Target, a lipocalin-like domain-containing protein from Flavobacteriaceae: MKKPILFLALASMVAFTNCSKDDDDTDPIVGTWVSESSITPEGGETTTYKDIWIFEEDHTGAYTDTTNGQVNRETDFIWTKTDEGYEVDYAEEGVRNNETFTIGELLGETTLEKGGALIAMKE

Starting antibody Fv: VH: EVQLVQSGAEVKKPGSSVKVSCKASGYTFDRYFIHWVRQAPGQGLEWIGEILTDAGYINYNQKFKDRATLTVDKSTSTAYMELSSLRSEDTAVYYCARNLFNSPFIAIPAIWGQGTLVTVSS VL: DIQMTQSPSSVSASVGDRVTITCKASQGIDYYLAWYQQKPGKSPKLLIYAAGNLASGVPSRFSDSGSGTDFTLTISSLQPEDFATYFCQQYDDLPYTFGGGTKVEIK

Modelled complex:
């Protein structure tokens, strides 16, 4: 039985039960955000592409890009909350351009967005 | 196999509206979003927008946001694009295309309908 | 909007020639670029996405290179079925935009 990729790929990522306590001072960007997309050619094997952003409370973070679990590209970053959203400044040149994210919602799931486009969902 | 079959050609007067349908088959319809792209005669391609569900995921090219309406009918696996206040420069072939991936995160129109010619005659 | 500039607008070539088509983005788009082939009267066909990923059924004579702003599609040995118009498309930022196209014609 194939799971719905939009939500099962995100919901079936590691079920993270280590919830932060009721400290409302934690910025909603802090945590792990995942973008997962798969393709299965006719008669072929599934290839799964995954992007992962980890935002830390100390305004640091890490980005990883994988194919079938193999790391293609990765970089640390710093982030800053502004009136326009969350500005991300990647440390490694050529991995990913600096960008500004916002947080939204799709079908009850918390989303990471850029200019209205869905980038990832919170794990 | 995966197919997108569009409604037939339309001839419209300026100021009117057109609604193009795109019937999908061969896959789980609500798992893949649908792009709409147009091509004026002898011209390049212009992205209009994308839709997964009426309530959740619709993005428009701002150029069309005030005139284009994207909808879906899940019970018939059909997507619709309506363009209002038509002008002669809206004369184009309108395509629907299924996204490559069954996710919203990588937006690549991959499996295209046959196209619908909309002619706006003055 | 990210503008995608293709060059040349057309090229005349013979079967067996190596053909190179360039696409330039008005800002960095990392590797978020796709290439399409379109024959007269037909819908576009996806060729390549995400820097070097050939779509299903696309022959290995098609390849691409580049990242950031400058991208190239190469047809290593042109075949009769390759005479078509080729478009690039960025999918980094909304709205998604296409290049103006490069028509490959038989000499």
């Amino acid at each position: 039985m194939k799971k719905p990729i939009l939500f099962l790929a995100l919901a079936s990522m590691v079920a993270f039960t280590n919830c932060s306590k009721d400290d409302d001072d934690t910025d909603p960007i802090v945590g792990t955000w995942v973008s997962e997309s798969s393709i299965t050619p006719e008669g072929g094997e599934t290839t799964t592409y995954k992007d992962i952003w980890i935002f830390e409370e100390d305004h640091t973070g890490a980005y990883t890009d994988t194919t079938n679990g193999q790391v293609n590209r990765e970089t640390d970053f710093i982030w800053t909350k502004t009136d326009e959203g969350y500005e991300v400044d990647y440390a490694e040149e050529g991995v990913r351009n600096n960008e500004t994210f916002t947080i939204g919602e799709l079908l009850g799931e918390t989303t990471l967005e850029k200019g209205g486009a869905l980038i990832a969902m919170k794990e | 196999e995966v197919q997108l079959v569009q409604s037939g050609a339309e001839v419209k007067k300026p100021g009117s509206s057109v609604k193009v349908s795109c019937k999908a088959s061969g896959y789980t319809f609500d798992r893949y979003f649908i792009h709409w792209v147009r091509q004026a005669p002898g011209q390049g391609l212009e992205w209009i927008g994308e839709i997964l569900t009426d309530a959740g995921y619709i993005n428009y090219n701002q150029k069309f946001k005030d005139r284009a309406t994207l909808t879906v009918d899940k019970s018939t696996s059909t997507a619709y694009m309506e363009l209002s206040s038509l002008r002669s420069e809206d004369t184009a072939v309108y395509y629907c295309a299924r996204n490559l991936f069954n996710s919203p995160f990588i937006a690549i129109p991959a499996i295209w309908g046959q196209g619908t010619l909309v002619t706006v005659s003055s | 909007d990210i503008q995608m500039t293709q060059s040349p607008s057309s090229v005349s070539a013979s079967v067996g020639d190596r053909v190179t088509i360039t696409c330039k983005a008005s800002q960095g788009i990392d590797y978020y670029l796709a290439w399409y082939q379109q024959k007269p009267g037909k819908s576009p066909k996806l060729l390549i996405y995400a820097a070097g990923n050939l779509a299903s059924g696309v022959p290995s004579r098609f390849s691409d290179s580049g990242s950031g702003t400058d991208f190239t599609l190469t047809i290593s040995s042109l075949q009769p079925e390759d005479f078509a118009t080729y478009f690039c498309q960025q999918y980094d930022d909304l709205p998604y935009t296409f290049g103006g196209g490069t028509k490959v014609e038989i000499k």

The site lies mostly on the target's strands. VH covers the stretches Ser35 to Ile39 and Leu118 to Met121, while VL meets polar target residues including Asp65, Arg73, Arg96, Asn97 and Lys114. Numbering runs sequentially along each chain rather than following an antibody scheme.

All structures and binding outcomes here are computed, and none is measured. Each variant is built on and compared with the template, the best design so far.

## VH S103D and I106L

Combining VH S103D with I106L lowers predicted affinity. In the template, VH Ser103 rests against target Ser37 and hydrogen-bonds to it, while VH Ile106 only grazes that residue. The variant's placement is uncertain. Disturbing the serine pair is a plausible cause, but the two mutations' effects cannot be separated.

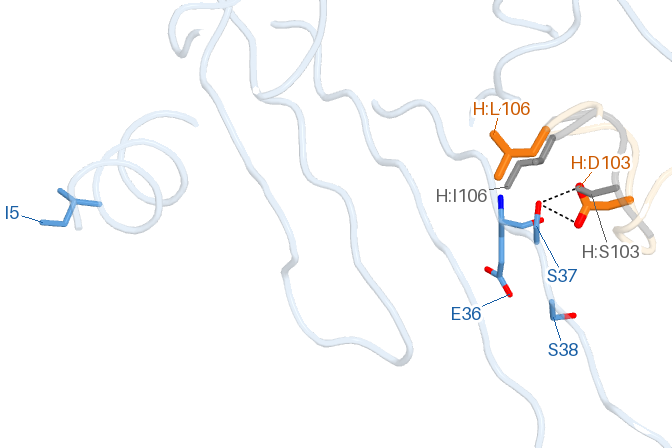
VH S103D and I106L near target Glu36, Ser37 and Ser38, with old side chains gray, new ones orange and target residues blue. Here and below, any dashes link polar atoms that lie close in one sampled model; the description keeps to bonds found in a majority of the models.

## VL D30W

With VL D30W, the antibody is far less likely to bind, by the model. VL Asp30 in CDR-L1 lies against target Asn97 and hydrogen-bonds to its backbone. No reliable pose emerges for tryptophan, whose bulky, uncharged ring probably suits this polar patch poorly.

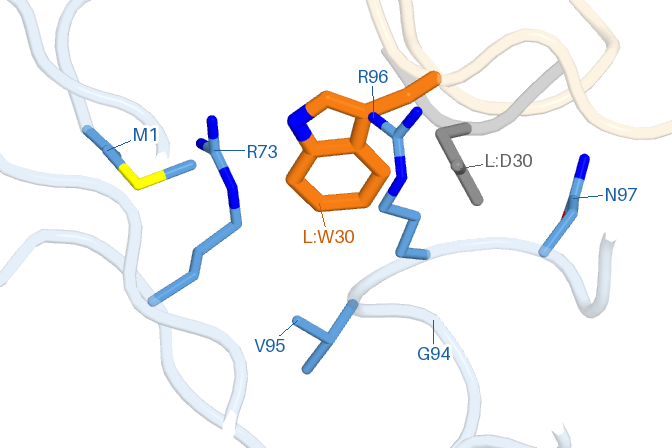
VL D30W with target Arg73, Val95, Arg96 and Asn97.

## VH S103R

Predicted affinity is much lower for VH S103R. The small hydroxyl side chain that bonds to target Ser37 gives way to a long, charged one. The new contacts are unresolved, but CDR-H3 may sit too close to the strand to accommodate arginine.

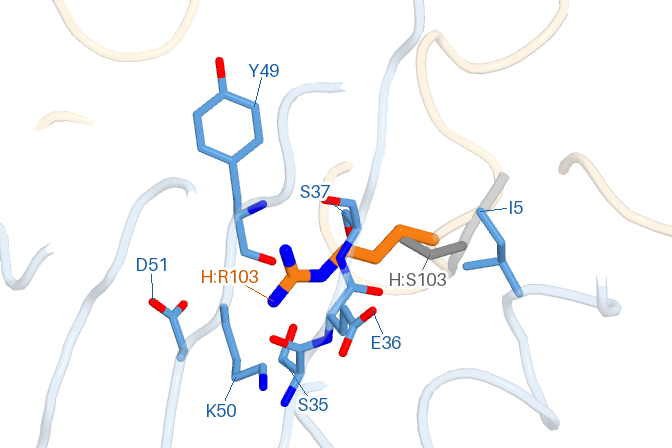
VH S103R overlaid on the template's pose, near target Ser35, Ser37, Tyr49 and Asp51.

## VL L94I

VL L94I makes binding less likely in the model. VL Leu94 in CDR-L3 lies against target Gly116 and Ala117, where the surface is largely backbone. Isoleucine is equally large but branches nearer its own backbone, which may spoil the fit, although the pose is too uncertain to show this.

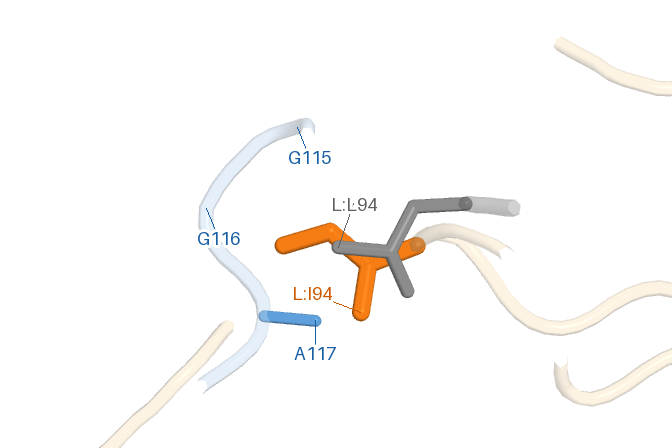
VL L94I beside target Gly115, Gly116 and Ala117.

## VL Y31K

The VL Y31K variant has far lower predicted affinity. VL Tyr31 hydrogen-bonds to target Asp65 and leans on target Arg73. Lysine could in principle pair with the aspartate, yet the model finds no dependable arrangement. Losing the ring and bringing a positive charge near the arginine may both be costly.

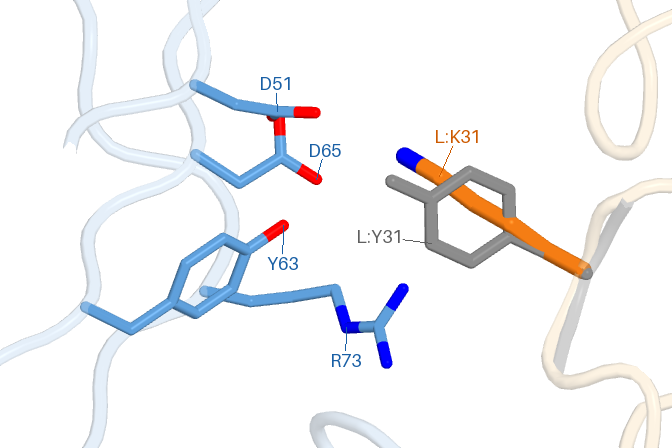
VL Y31K overlaid on the template's pose, with target Asp51, Tyr63, Asp65 and Arg73.

## VH S103N

VH S103N sharply lowers predicted affinity. Asparagine can form hydrogen bonds, as the original serine does with target Ser37, but this variant cannot be placed with confidence. Alongside the aspartate and arginine variants, it suggests that small size matters here as well as polarity.

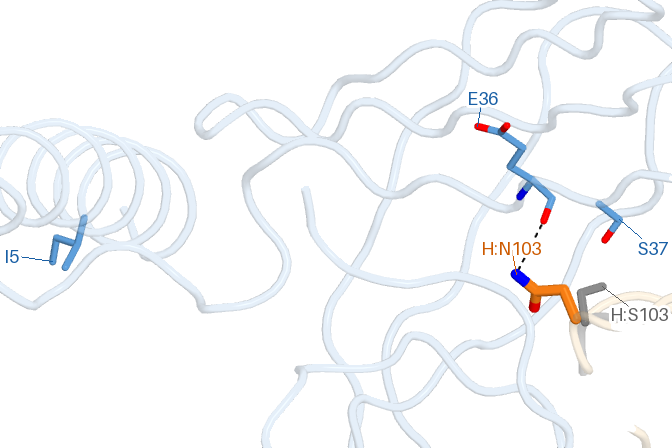
VH S103N next to target Glu36 and Ser37.

## VH Y57L and F105S

Together, VH Y57L and F105S leave the antibody much less likely to bind, by the model. VH Tyr57 touches target Leu118, and VH Phe105 nestles against target Ser35, Leu118, Ile119, Ala120 and Met121. Removing both rings probably sacrifices much nonpolar packing, though the new contacts and each mutation's share are unknown.

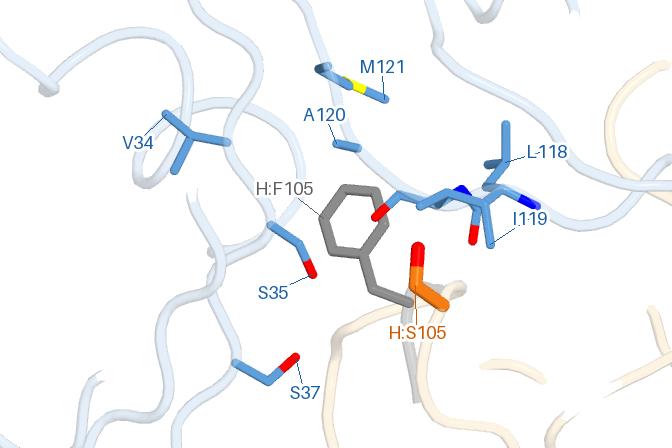
VH F105S overlaid on the template's pose, with target Ser35 and Leu118 to Met121.

## VH F105W

For VH F105W, predicted affinity falls steeply. Tryptophan keeps an aromatic side chain where phenylalanine meets target Ser35 and Leu118 to Met121, but yields no trustworthy pose. The likely lesson is that this surface has little room for a larger ring system.

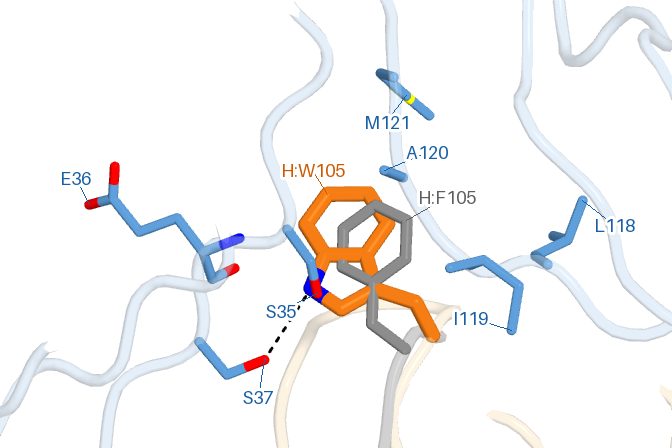
VH F105W among target Ser35, Ser37 and Leu118 to Met121.

## VL Y96R

Predicted affinity is much higher for VL Y96R, and this variant becomes the template. VL Tyr96 in CDR-L3 only brushes target Ala117, and the arginine makes no consistent target contact. The contacts therefore do not explain the gain. An indirect effect on loop shape or charge is possible.

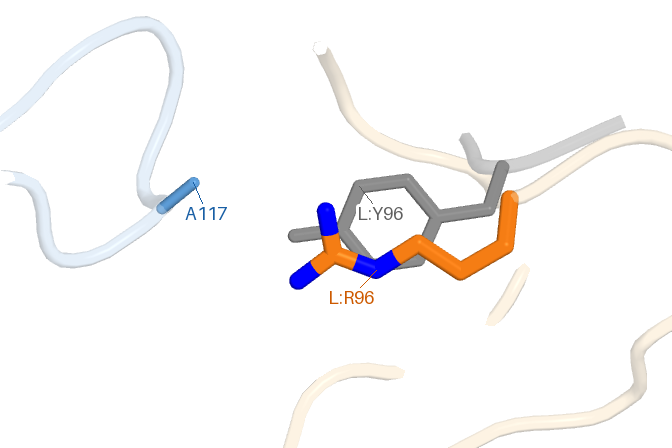
VL Y96R near target Ala117.

## VH Y57N

VH Y57N makes binding far less likely in the model. In the new template, VH Tyr57 in CDR-H2 lies against target Leu106 and Leu118 and hydrogen-bonds to the backbone of target Gly116. Asparagine's position is uncertain, but it is probably too short to span these partners.

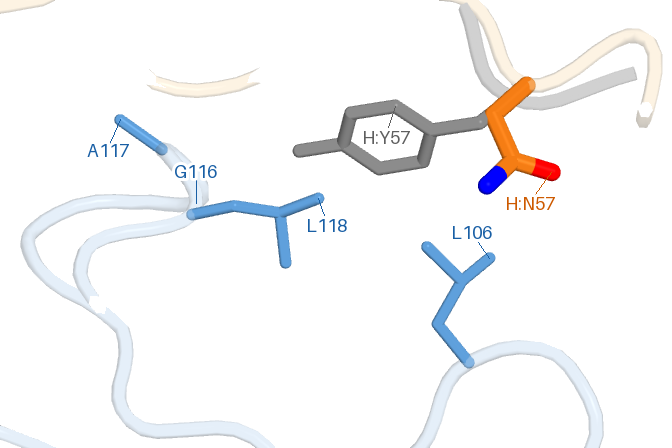
VH Y57N overlaid on the template's pose, with target Leu106, Gly116 and Leu118.

## VH F101R

With VH F101R, predicted affinity is far lower. VH Phe101 covers target Ser37, Ser38, Ile39 and Tyr49, and arginine retains these contacts except Ser38. Nearby, VH Asn102 gains hydrogen bonds to target Ser38, including a backbone-to-backbone link, while VH Ser103 loses its bond to target Ser37. The new bonds apparently cannot offset that loss and the placement of a charge against a partly nonpolar surface.

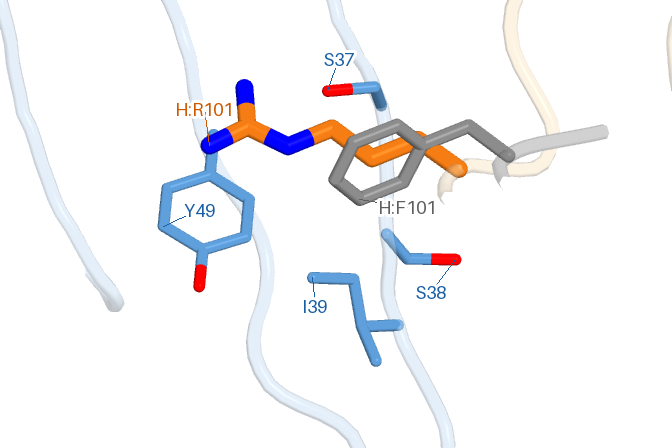
VH F101R with target Ser37, Ser38, Ile39 and Tyr49.

## VH S103T and VL N53R

Pairing VH S103T with VL N53R greatly lowers predicted affinity. In the template, VH Ser103 bonds to target Ser37, while VL Asn53 scarcely reaches target Tyr49. The variant's geometry is unresolved. Threonine's extra methyl group may crowd the strand, consistent with the other replacements there, but the arginine could also be responsible.

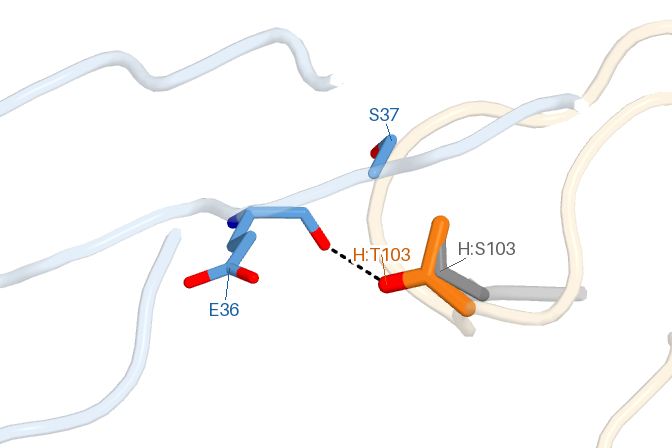
VH S103T beside target Glu36 and Ser37.

## VH Y57R and VL G28D

Pairing VH Y57R with VL G28D raises predicted affinity, and both join VL Y96R in the template. VH Arg57 keeps tyrosine's contacts with target Leu118 and the Gly116 backbone. It adds a salt bridge to target Glu113 and a hydrogen bond to the backbone of target Glu105, while VH Leu52 takes over the packing against target Leu106.

VL Asp28 touches and hydrogen-bonds to target Asn97, which glycine hardly reached. VL Asp30 releases that asparagine and forms a salt bridge with target Arg73. Better charge pairing plausibly helps in both regions, but neither mutation is tested alone.

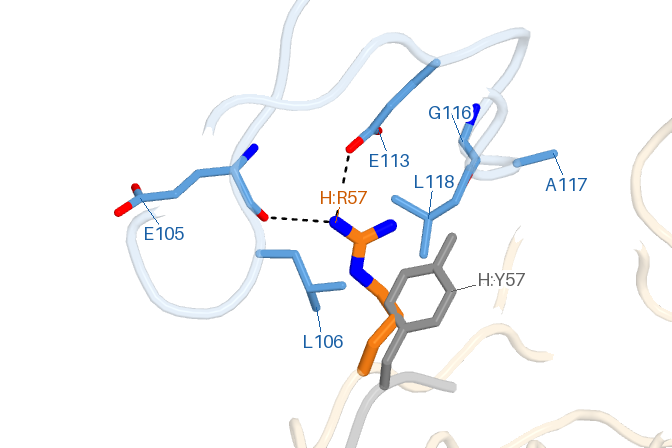
VH Y57R with target Glu105, Leu106, Glu113, Gly116 and Leu118.

## VH A110G

VH A110G leaves predicted affinity essentially unchanged, so the template keeps alanine. Neither residue has a lasting target contact at this CDR-H3 position. VH Arg57 loses its hydrogen bond to the backbone of target Gly116, suggesting that this bond alone is not decisive.

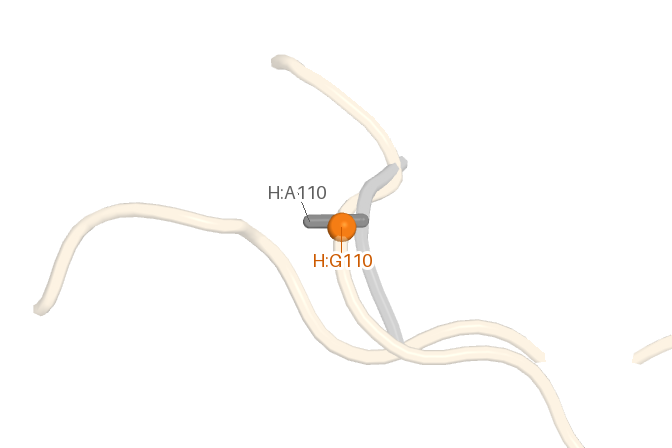
VH A110G, with no target residue close enough to draw.

## The resulting design

The best design carries VH Y57R, VL G28D and VL Y96R. Its predicted affinity is far higher than the starting antibody's, and its interface is modelled with confidence.

Final sequence: VH: EVQLVQSGAEVKKPGSSVKVSCKASGYTFDRYFIHWVRQAPGQGLEWIGEILTDAGRINYNQKFKDRATLTVDKSTSTAYMELSSLRSEDTAVYYCARNLFNSPFIAIPAIWGQGTLVTVSS VL: DIQMTQSPSSVSASVGDRVTITCKASQDIDYYLAWYQQKPGKSPKLLIYAAGNLASGVPSRFSDSGSGTDFTLTISSLQPEDFATYFCQQYDDLPRTFGGGTKVEIK

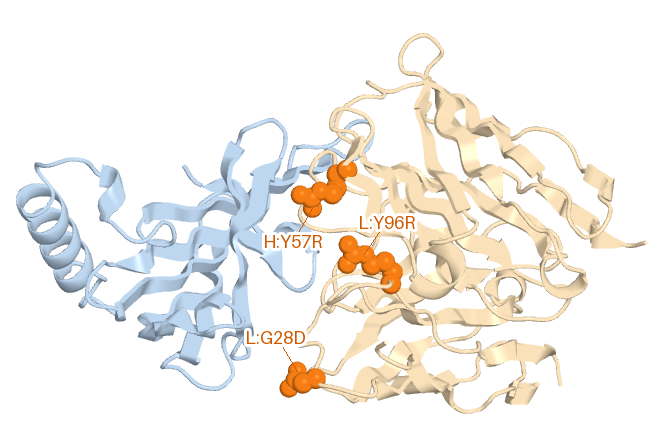
The whole complex, with the target pale blue, the antibody pale orange and the mutated side chains as orange spheres.

## What this target wants

The predictions favor a closely fitted CDR-H3: VH Phe101 against target Ile39 and Tyr49, a small VH Ser103 bonded to target Ser37, and VH Phe105 against target Leu118 to Met121. VL contributes an aromatic Tyr31 beside target Arg73 and Leu94 over target Gly116 and Ala117.

Around this core, they favor complementary polar groups. The long, positive VH Arg57 reaches target Glu113 and VL Asp28 meets target Asn97, a combination supported only as a pair. VL Asp30 and the untested VL Asp92 balance target Arg73 and Lys114, respectively. VL Arg96 is strongly favored despite lacking a steady contact.

The model argues against enlarging VH Ser103 or Phe105, shortening VH position 57, putting a bulky ring at VL position 30, or trading the rings of VH Phe101 and VL Tyr31 for positive charges. Even a conservative swap such as VL L94I can cost predicted affinity.